Antibody Fv design against a viral tail protein

The target is a tail protein from a viral metagenome: MVDALLKPIQKARIHNIAVSSGADFLATDLSPSKPPTLFRVMISVDTATRFSAYLIFNGADVVISHFNQGIDLVANCLYIFDILVGSLDTINFIVDDDVTINDFTVQEITAGTQ

The starting Fv, numbered sequentially along each chain: VH: QVQLQQSRAELARPGASVKMSCKASGYNILLGNIQWVKQRPGQALEWIGYIHAAIDSIKNNQKFKDKATLTADKSSSTAYMQLSSLTSDDSAVYYCARTRQLESYWGQGTTLTVSS VL: DIVLTQSPAILSVTPGDSVSLSCRASQSIDNHLHWYQQRSHESPRLLITYATILASGIPSRFSGNGSGTDFTLNINSVETEDFGMYFCQQDLRTPYTFGGGTKLEIK

Predicted starting complex, target first:
């Protein structure tokens, strides 16, 4: 049975690309289509590293969220994280170490109109 | 508007240390890194290192690991570079720069002269 | 370290000419190649980021292409304000590195 109420929208995909420490994963910060939005993030990296998002509120105020309770991701393991992004906010992603991203996707899980 | 304002020119003697500043305004220092670059007269640019205040990460070019110390003060939005054990080879213009995504901002440069 | 080799070292042209500047990396840097202009006594100015993307406020006569190891900066119809030094930089892997530069000069 397919759940017709789930309509994930792929917002980003990175596959087998090297990134450097502290560099943004995405050239453009992601915005939700319709707030409030759940972003589902999937990631695997080739080298253990801490994975973090930063949320930019109203284009200015920055909050850093360290995924996995701030514990390094295990190399070559797939992780799935969910994070809420508000209507006036954007999000992007960074790692602490030079790694190759094996796979990275962001899906927007849109809540229905209330 | 985004601005990186660097400290004034320095004159120092061999063996001394200097600490330069790079104050960011119109820009959240947590977004991206602050890089430091050396340029001797008539020469190409050399990357010294960067500090990423959001993740407390410092990366140095190995060539400068014992020469340059990078720090940042998040509350004042100011990055610092201290150069130690100065020699005449350290005489140069030093730039701080911020590059994130499609934006790049450079300070005006701080000239260091080391003379005996 | 990733070495960036720029050629030619000096490029002498008249205004109105179209030119291409080369930057070659010693190993693949994907699209993490940036072009800077530096005029005498000025800070570097970003022209092209991620190999092909025109930076804000840069005239459309500038363009970039390439990926991997071979990159080109093109200046279509050089203007008198374009003379000066041009550097490429990679920021995929630390230590970040710059090319040695190409001097664009008149005549």
């Amino acid at each position: 049975m397919v759940d017709a109420l789930l309509k994930p929208i792929q917002k980003a995909r990175i596959h087998n690309i090297a990134v450097s420490s502290g560099a943004d994963f995405l050239a453009t910060d992601l915005s939700p289509s319709k707030p409030p939005t759940l972003f589902r993030v999937m990631i695997s990296v080739d080298t253990a590293t801490r994975f973090s998002a930063y949320l930019i509120f109203n284009g200015a105020d920055v909050v850093i969220s360290h995924f996995n309770q701030g514990i390094d991701l295990v190399a070559n393991c797939l992780y799935i994280f969910d994070i809420l992004v508000g209507s006036l906010d954007t999000i992007n992603f960074i790692v602490d170490d030079d790694v190759t991203i094996n796979d990275f996707t962001v899906q927007e899980i849109t809540a229905g109109t209330q | 508007q985004v601005q990186l304002q660097q400290s004034r020119a320095e004159l120092a003697r061999p063996g001394a240390s200097v600490k330069m500043s790079c104050k960011a305004s119109g820009y959240n220092i947590l977004l991206g890194n602050i890089q430091w670059v050396k340029q001797r007269p008539g020469q190409a640019l050399e990357w010294i290192g960067y500090i990423h205040a959001a993740i407390d990460s410092i990366k140095n070019n190995q060539k400068f690991k014992d020469k340059a110390t990078l720090t940042a003060d998040k509350s004042s939005s100011t990055a610092y570079m201290q150069l130690s054990s100065l020699t005449s080879d350290d005489s140069a213009v030093y730039y701080c720069a911020r590059t994130r995504q499609l934006e790049s901002y450079w300070g005006q440069g701080t000239t260091l002269t080391v003379s005996s | 370290d990733i070495v960036l080799t720029q050629s030619p070292a000096i490029l002498s042209v008249t205004p109105g000419d179209s030119v291409s500047l080369s930057c070659r990396a010693s190993q693949s840097i994907d699209n993490h190649l940036h072009w800077y202009q530096q005029r005498s006594h000025e800070s570097p100015r970003l022209l092209i980021t991620y190999a092909t993307i025109l930076a804000s406020g840069i005239p459309s006569r500038f363009s970039g292409n390439g990926s991997g190891t071979d990159f080109t900066l093109n200046i279509n119809s050089v203007e008198t304000e374009d003379f000066g030094m041009y550097f490429c930089q990679q920021d995929l892997r630390t230590p970040y590195t710059f090319g040695g530069g190409t001097k664009l000069e008149i005549k």

All structures and binding outcomes described here come from computation, and none has been measured.

The first candidate makes the changes heavy Y50L and heavy I55K, and it ranks far worse than the starting design, which remains the reference. In the reference, heavy Y50 hydrogen bonds to target S21, while heavy I55 rests against target D96 and bonds through its backbone to target R50. The candidate has no reliable modelled placement, so contacts cannot show which change hurts.

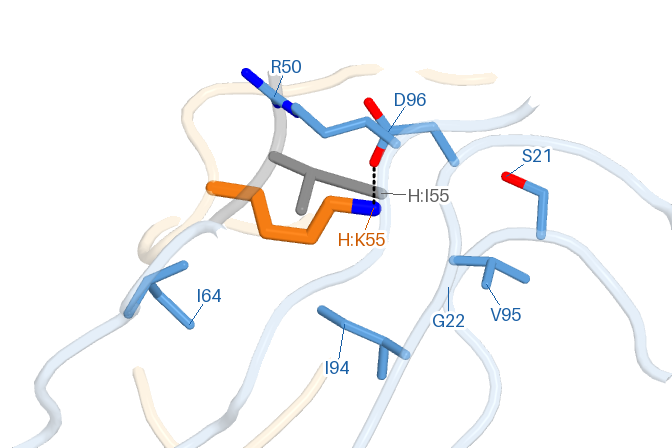
Heavy I55K near target R50, I94 and D96, with the old side chain gray, the new one orange and target residues blue. Only one of the repeated predictions is pictured each time, with dashes for its possible hydrogen bonds; the description keeps to bonds found in a majority of the models.

Combining heavy Y50F, heavy H52R and light I53K leaves computed binding about level, and the reference is unchanged. Without the hydroxyl, heavy F50 lies against target S21 instead of hydrogen bonding to it. Heavy R52 keeps the histidine's contacts with target G22, reaches target I94 and forms a salt bridge with target D24. Meanwhile heavy R100 and Q101 lose some contact with that aspartate, so gains and losses may cancel. Light position 53 has no lasting contact with the target.

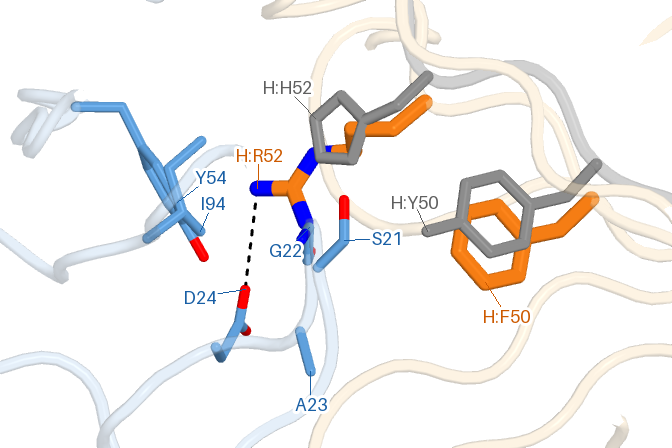
Heavy H52R and heavy Y50F beside target S21, G22, D24 and I94.

Heavy I55R with light R93Y is predicted to be very damaging. The arginine replaces a branched hydrophobic side chain lying against target D96, and the tyrosine replaces a residue that only grazes target V19 and D98. No dependable complex emerges. Both lysine and arginine may fit poorly at heavy 55 despite the nearby acid, though neither is tested alone.

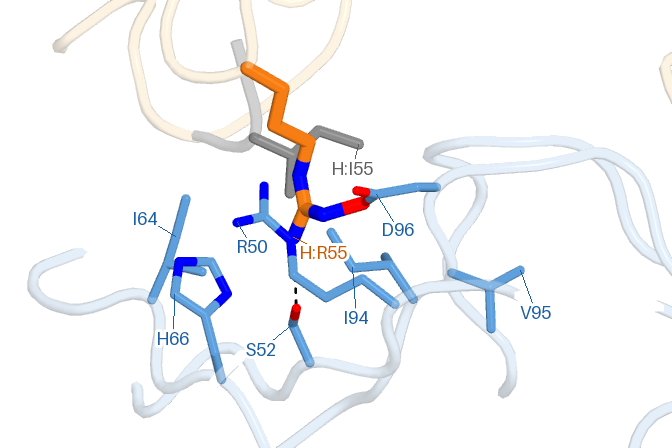
Heavy I55R among target R50, H66, I94 and D96.

With heavy Y50F and light Y96H, computed binding goes up sharply, and this candidate becomes the reference. Heavy F50 again trades hydrogen bonding for packing at target S21. Light Y96 only skims target S20 and S21, whereas the smaller histidine hydrogen bonds to S20. Elsewhere, heavy N33 bonds to the backbone of target S21, heavy K59 forms a salt bridge with target D97, and the light T94 backbone bonds to target D98. The pair may let the Fv settle more closely around these target loops. Heavy Y50F also appears in an earlier neutral candidate, which hints that the histidine matters, but neither change is isolated.

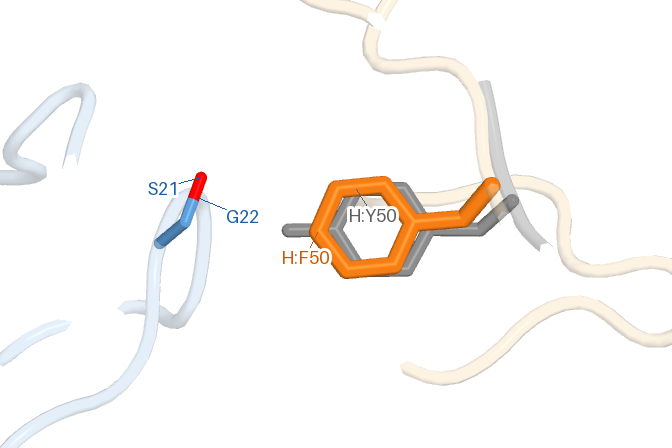
Heavy Y50F next to target S21 and G22.

Heavy N28D, heavy I55L and light D91N are predicted to be tolerated, ranking about the same as the reference, and are not carried forward. Heavy D28 stays against target V62 but lacks the asparagine's bond to the target A60 backbone. Heavy L55 reproduces the isoleucine's contacts with target R50, I94 and D96. Light N91 keeps the bond to target S20, plausibly because it is made by the light chain's backbone and depends little on the side chain.

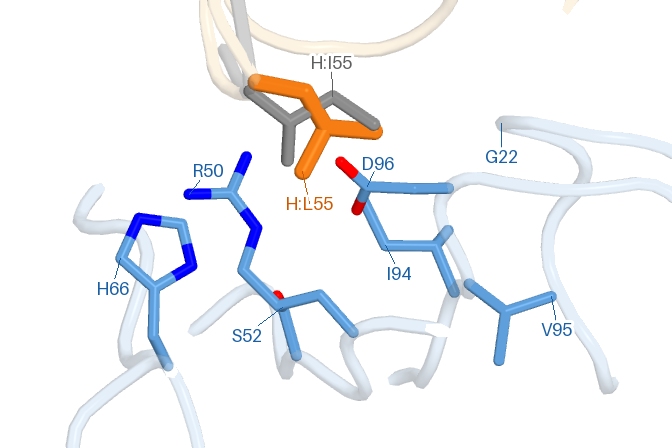
Heavy I55L with target R50, I94 and D96.

A candidate carrying heavy L30F, heavy R100S and light T94N ranks far worse. In the reference, heavy L30 touches target V62, heavy R100 forms salt bridges with target D24 and D29, and light T94 hydrogen bonds to target D98. Serine has neither the charge nor the reach to bridge those aspartates. That is a likely cause, but the modelled complex is too uncertain to confirm it.

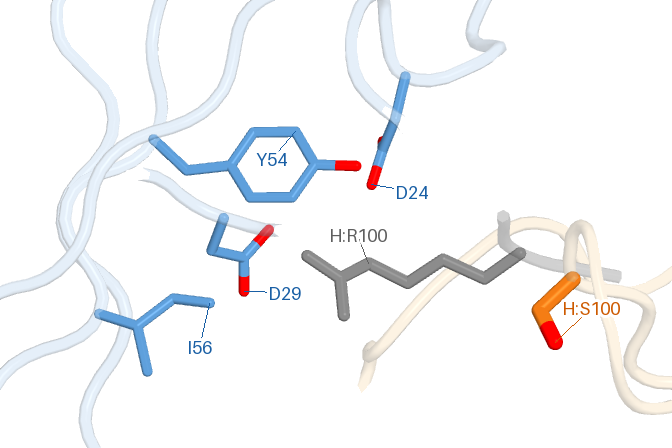
Heavy R100S, overlaid on the reference pose, near target D24, D29 and Y54.

With heavy L31N, heavy I55Q and light L92N, computed binding goes down steeply. Heavy L31 covers a hydrophobic patch of target Y54, I56 and V62, of which the asparagine reaches only V62. Heavy Q55 hydrogen bonds to target D96 instead of packing there, and light N92 gives up target A18 for a backbone bond with target S20. The Fv shifts, and heavy N33 and H52 lose their bonds to the backbone of target S21 and G22. The new polar contacts apparently do not repay the lost nonpolar packing.

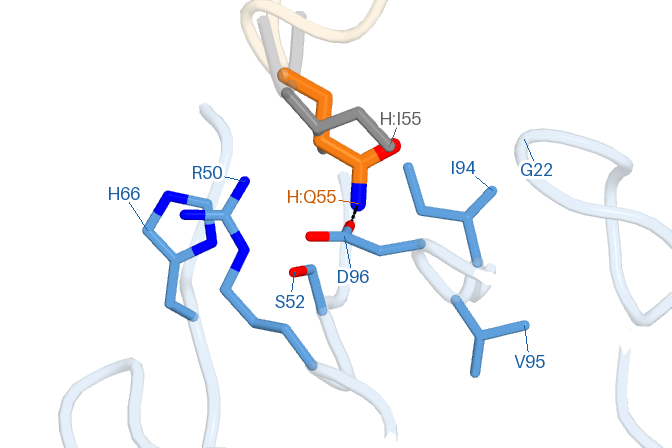
Heavy I55Q beside target R50, I94 and D96.

Together, heavy L30V, heavy Q101W and light T94F are expected to hurt badly. Heavy Q101 hydrogen bonds to target D24 and D29 in the reference, as light T94 does to target D98. Bulky aromatic rings probably suit these acidic sites poorly, and valine shortens the side chain that meets target V62. The candidate cannot be placed with confidence, so its own contacts are unknown.

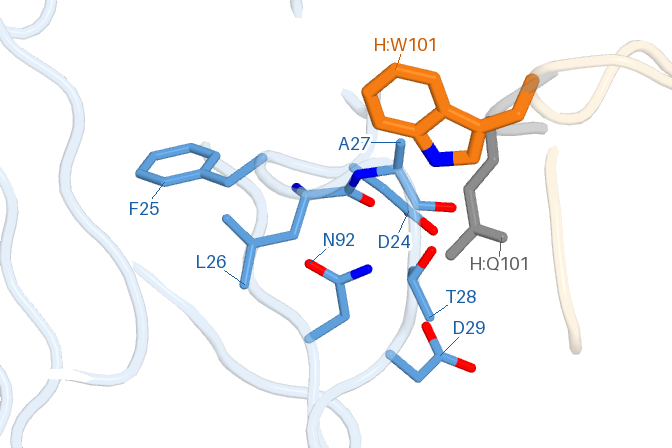
Heavy Q101W, superimposed on the reference pose, with target D24, A27 and D29.

The next candidate has heavy L30R, heavy N33P and heavy F50I, and it also ranks far worse. It puts a charge where leucine meets target V62, removes the amide at a position that bonds to the target S21 backbone, and takes away the ring lying against that serine. Proline could also distort the heavy chain locally. With no trustworthy pose, these possibilities cannot be separated.

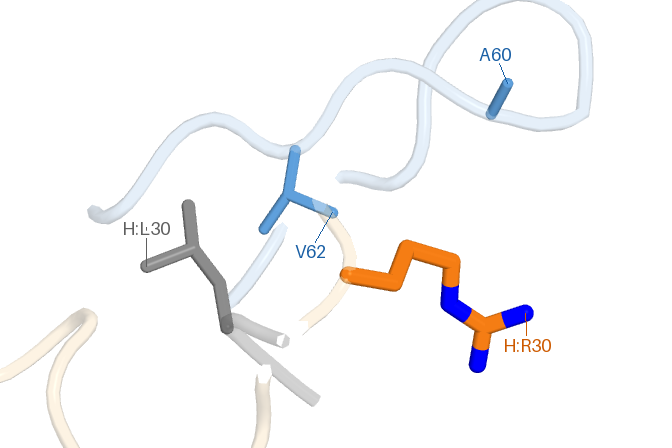
Heavy L30R, placed on the reference pose, near target A60 and V62.

For heavy R100T, light D91Y and light L92R, computed binding goes down by a large margin. Heavy T100 makes no lasting contact with the target, so the arginine's salt bridges to target D24 and D29 are gone. Light Y91 retains its backbone bond to target S20, and light R92 exchanges packing on target A18 for a hydrogen bond to target T100. The Fv moves, with heavy N28 leaving target A60 and V62 and heavy I55 leaving target D96. The result fits the idea that heavy R100 anchors the Fv, although the larger light chain residues could contribute to the shift.

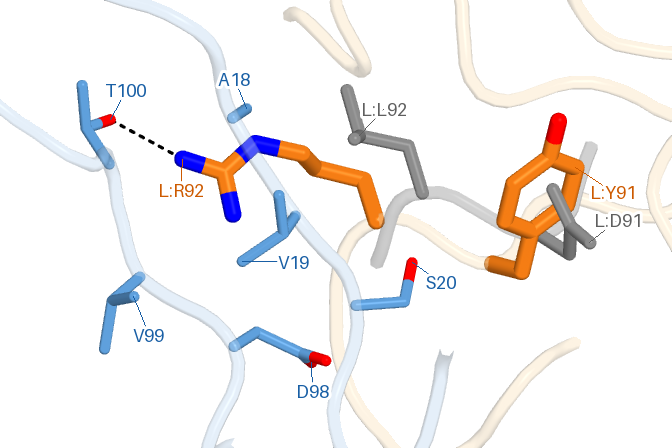
Light L92R and light D91Y near target A18, S20 and T100.

Heavy N33T, heavy H52R and light N31D are predicted to be advantageous, and all are carried into a new reference. Heavy T33 sits against target G22 in place of the asparagine's bond to target S21. Heavy R52 preserves the contacts with target G22 and adds packing on target I94 and a salt bridge to target D24. Nearby, heavy I55 reaches target H66 and heavy Q101 bonds to target Y54, while light position 31 makes no steady contact. Unlike in the earlier candidate with heavy H52R, heavy Q101 keeps its bond to target D24, which may help explain the different outcome.

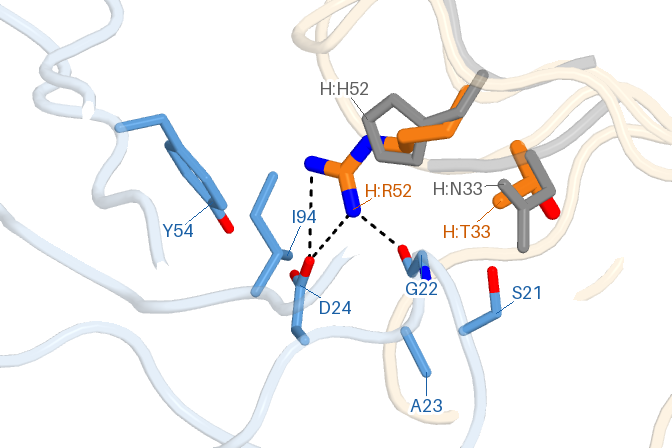
Heavy H52R and heavy N33T beside target S21, G22, D24 and I94.

Heavy L31Y, heavy R52Q and light T94A give a candidate that ranks far worse than this reference. Heavy Y31 still covers target I56 and V62 and bonds to the target G59 backbone, but no longer lies against target Y54. Heavy Q52 gains a bond to target Y54 while losing the salt bridge to D24, the packing on I94 and the bond to the G22 backbone. Light A94 has no hydroxyl and holds target D98 through its backbone alone. Heavy R100 and Q101 also lose hydrogen bonds, suggesting that the network around target D24 and Y54 is worth more than the new contacts.

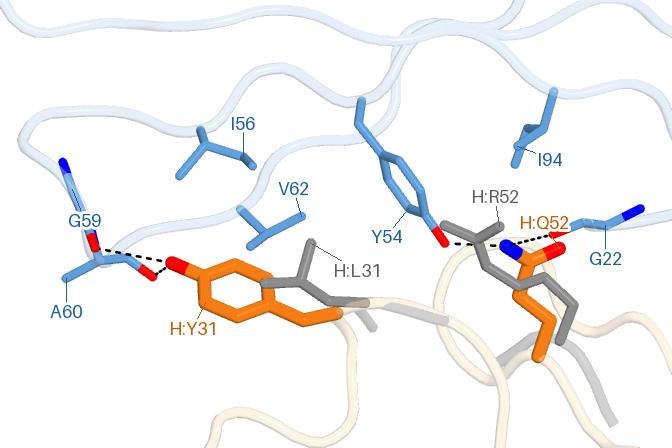
Heavy L31Y and heavy R52Q with target G22, Y54, I56, G59 and V62.

Heavy L102Y with light H32K makes little difference to computed binding, and neither change is kept. The tyrosine rests on target A27 just as the leucine does, and the lysine, like the histidine, only brushes target A18. These positions seem to lie at the rim of the interface, where a different side chain can be accommodated without adding much.

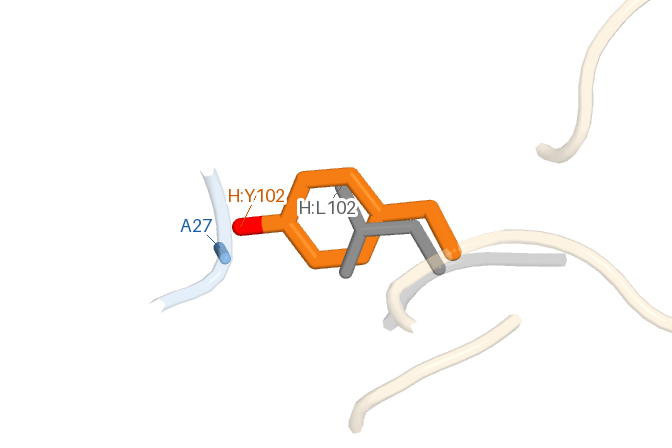
Heavy L102Y next to target A27.

The combination of heavy L30K, heavy T33A and heavy Q101N ranks worse. Heavy K30 stays against target V62 and adds hydrogen bonds there and at target Y54, but the smaller heavy A33 hardly reaches target G22. Heavy N101 is one methylene shorter than glutamine and loses the bonds to target D24, D29 and Y54. Reach therefore appears to matter at heavy 101 as well as the amide itself, though this change is not isolated.

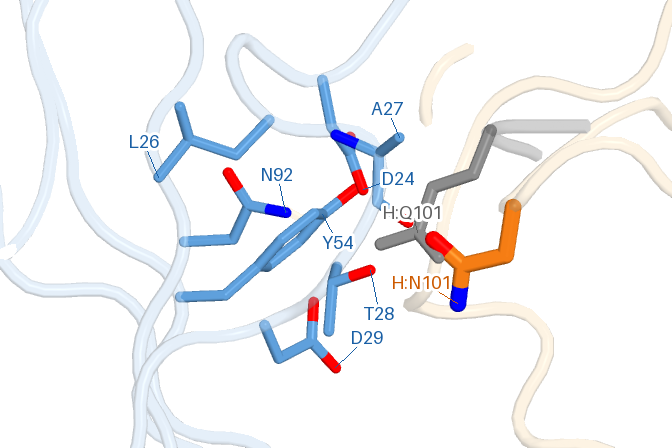
Heavy Q101N among target D24, A27, D29 and Y54.

Heavy L31R, heavy R52M and light T94R are predicted to be strongly damaging. Heavy R31 forms a salt bridge with target D29 but stops packing on target Y54, and light R94 pairs with target D97 and D98. Heavy M52 keeps only the packing on target G22, losing the hydrogen bond there and the contacts with target D24 and I94. Heavy R100 and Q101 both lose their bonds to target Y54. The added salt bridges do not rescue the candidate, which suggests that where a positive charge sits matters more than how many face this acidic surface.

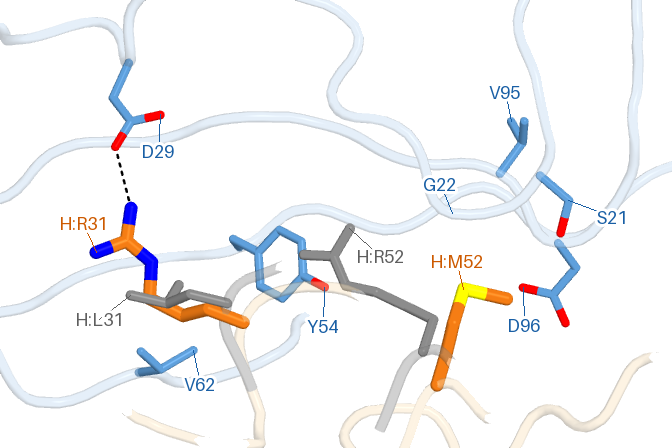
Heavy R52M and heavy L31R near target G22, D29, Y54 and V62.

Pairing heavy L30G with heavy S57Y is expected to hurt greatly. Glycine has no side chain to lay against target V62 and only grazes it. The tyrosine packs against target D96 and bonds to its backbone, where the serine makes only slight contact. However, heavy I55 loses its contacts with target R50, H66 and I94 and picks up target I64. The new ring may displace this neighbor, and the glycine may loosen its own loop.

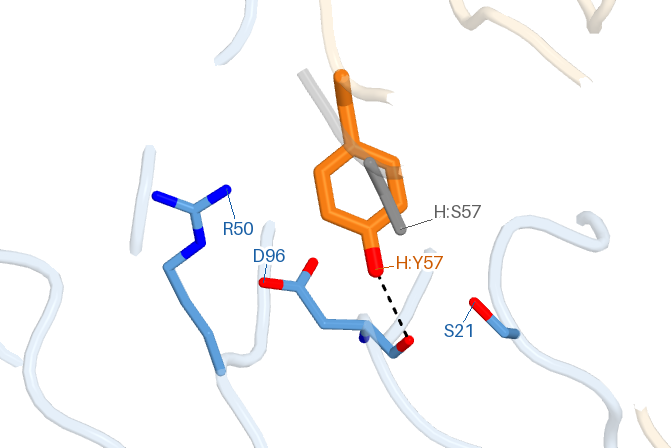
Heavy S57Y beside target S21, R50 and D96.

A candidate with heavy F50Y, heavy I55L and heavy R100Q ranks far worse and yields no reliable complex. It restores the starting hydroxyl near target S21 and removes the charge that pairs with target D24 and D29. Because leucine at heavy 55 is tolerated in an earlier candidate, the other two changes are the likelier causes. Every candidate that replaces heavy R100 fares badly, though always with other changes present.

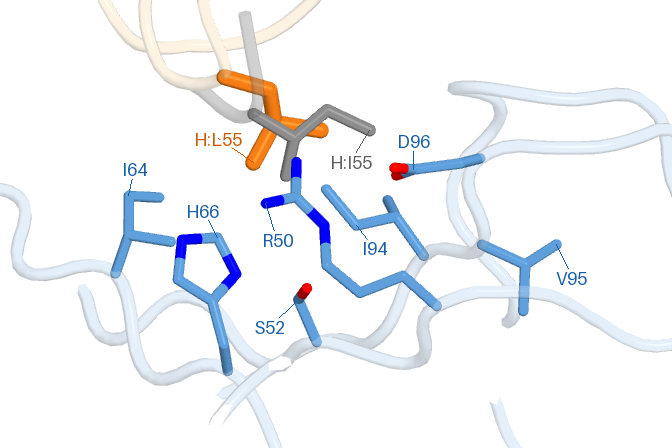
Heavy I55L near target R50, H66, I94 and D96.

The best design overall carries heavy N33T, Y50F and H52R with light N31D and Y96H. It ranks far better than the starting design, and its interface is predicted with confidence.

Its sequence is: VH: QVQLQQSRAELARPGASVKMSCKASGYNILLGTIQWVKQRPGQALEWIGFIRAAIDSIKNNQKFKDKATLTADKSSSTAYMQLSSLTSDDSAVYYCARTRQLESYWGQGTTLTVSS VL: DIVLTQSPAILSVTPGDSVSLSCRASQSIDDHLHWYQQRSHESPRLLITYATILASGIPSRFSGNGSGTDFTLNINSVETEDFGMYFCQQDLRTPHTFGGGTKLEIK

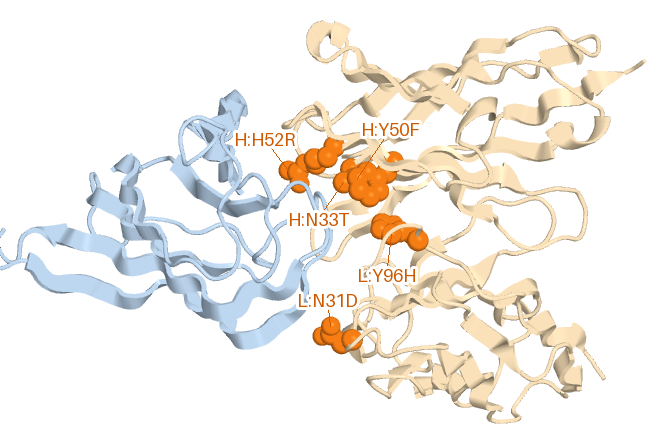
The whole final complex, with the target pale blue, the Fv pale orange and the side chains that differ from the start as orange spheres.

The predictions favor a binder that meets target D24 and D29 with long side chains able to donate hydrogen bonds: arginine at heavy 100, glutamine at heavy 101 and, for D24, arginine at heavy 52. They favor leucines at heavy 30 and 31 over the hydrophobic patch of target Y54, I56 and V62, and isoleucine or leucine at heavy 55 against target I94 and D96. Around the target loop from S20 to G22, the preferred set is phenylalanine at heavy 50, threonine at heavy 33 and histidine at light 96. Heavy K59 and the small polar light T94 engage target D97 and D98, and light L92 covers target A18.

Because every candidate combines changes, these preferences are inferences. Heavy 28 and 102 and light 32 and 91 appear to allow some variation. The predictions argue against removing the arginines at heavy 52 and 100, shortening or enlarging heavy Q101, putting polar or charged residues at heavy 31 or 55, and adding new contacts at the expense of those already in place.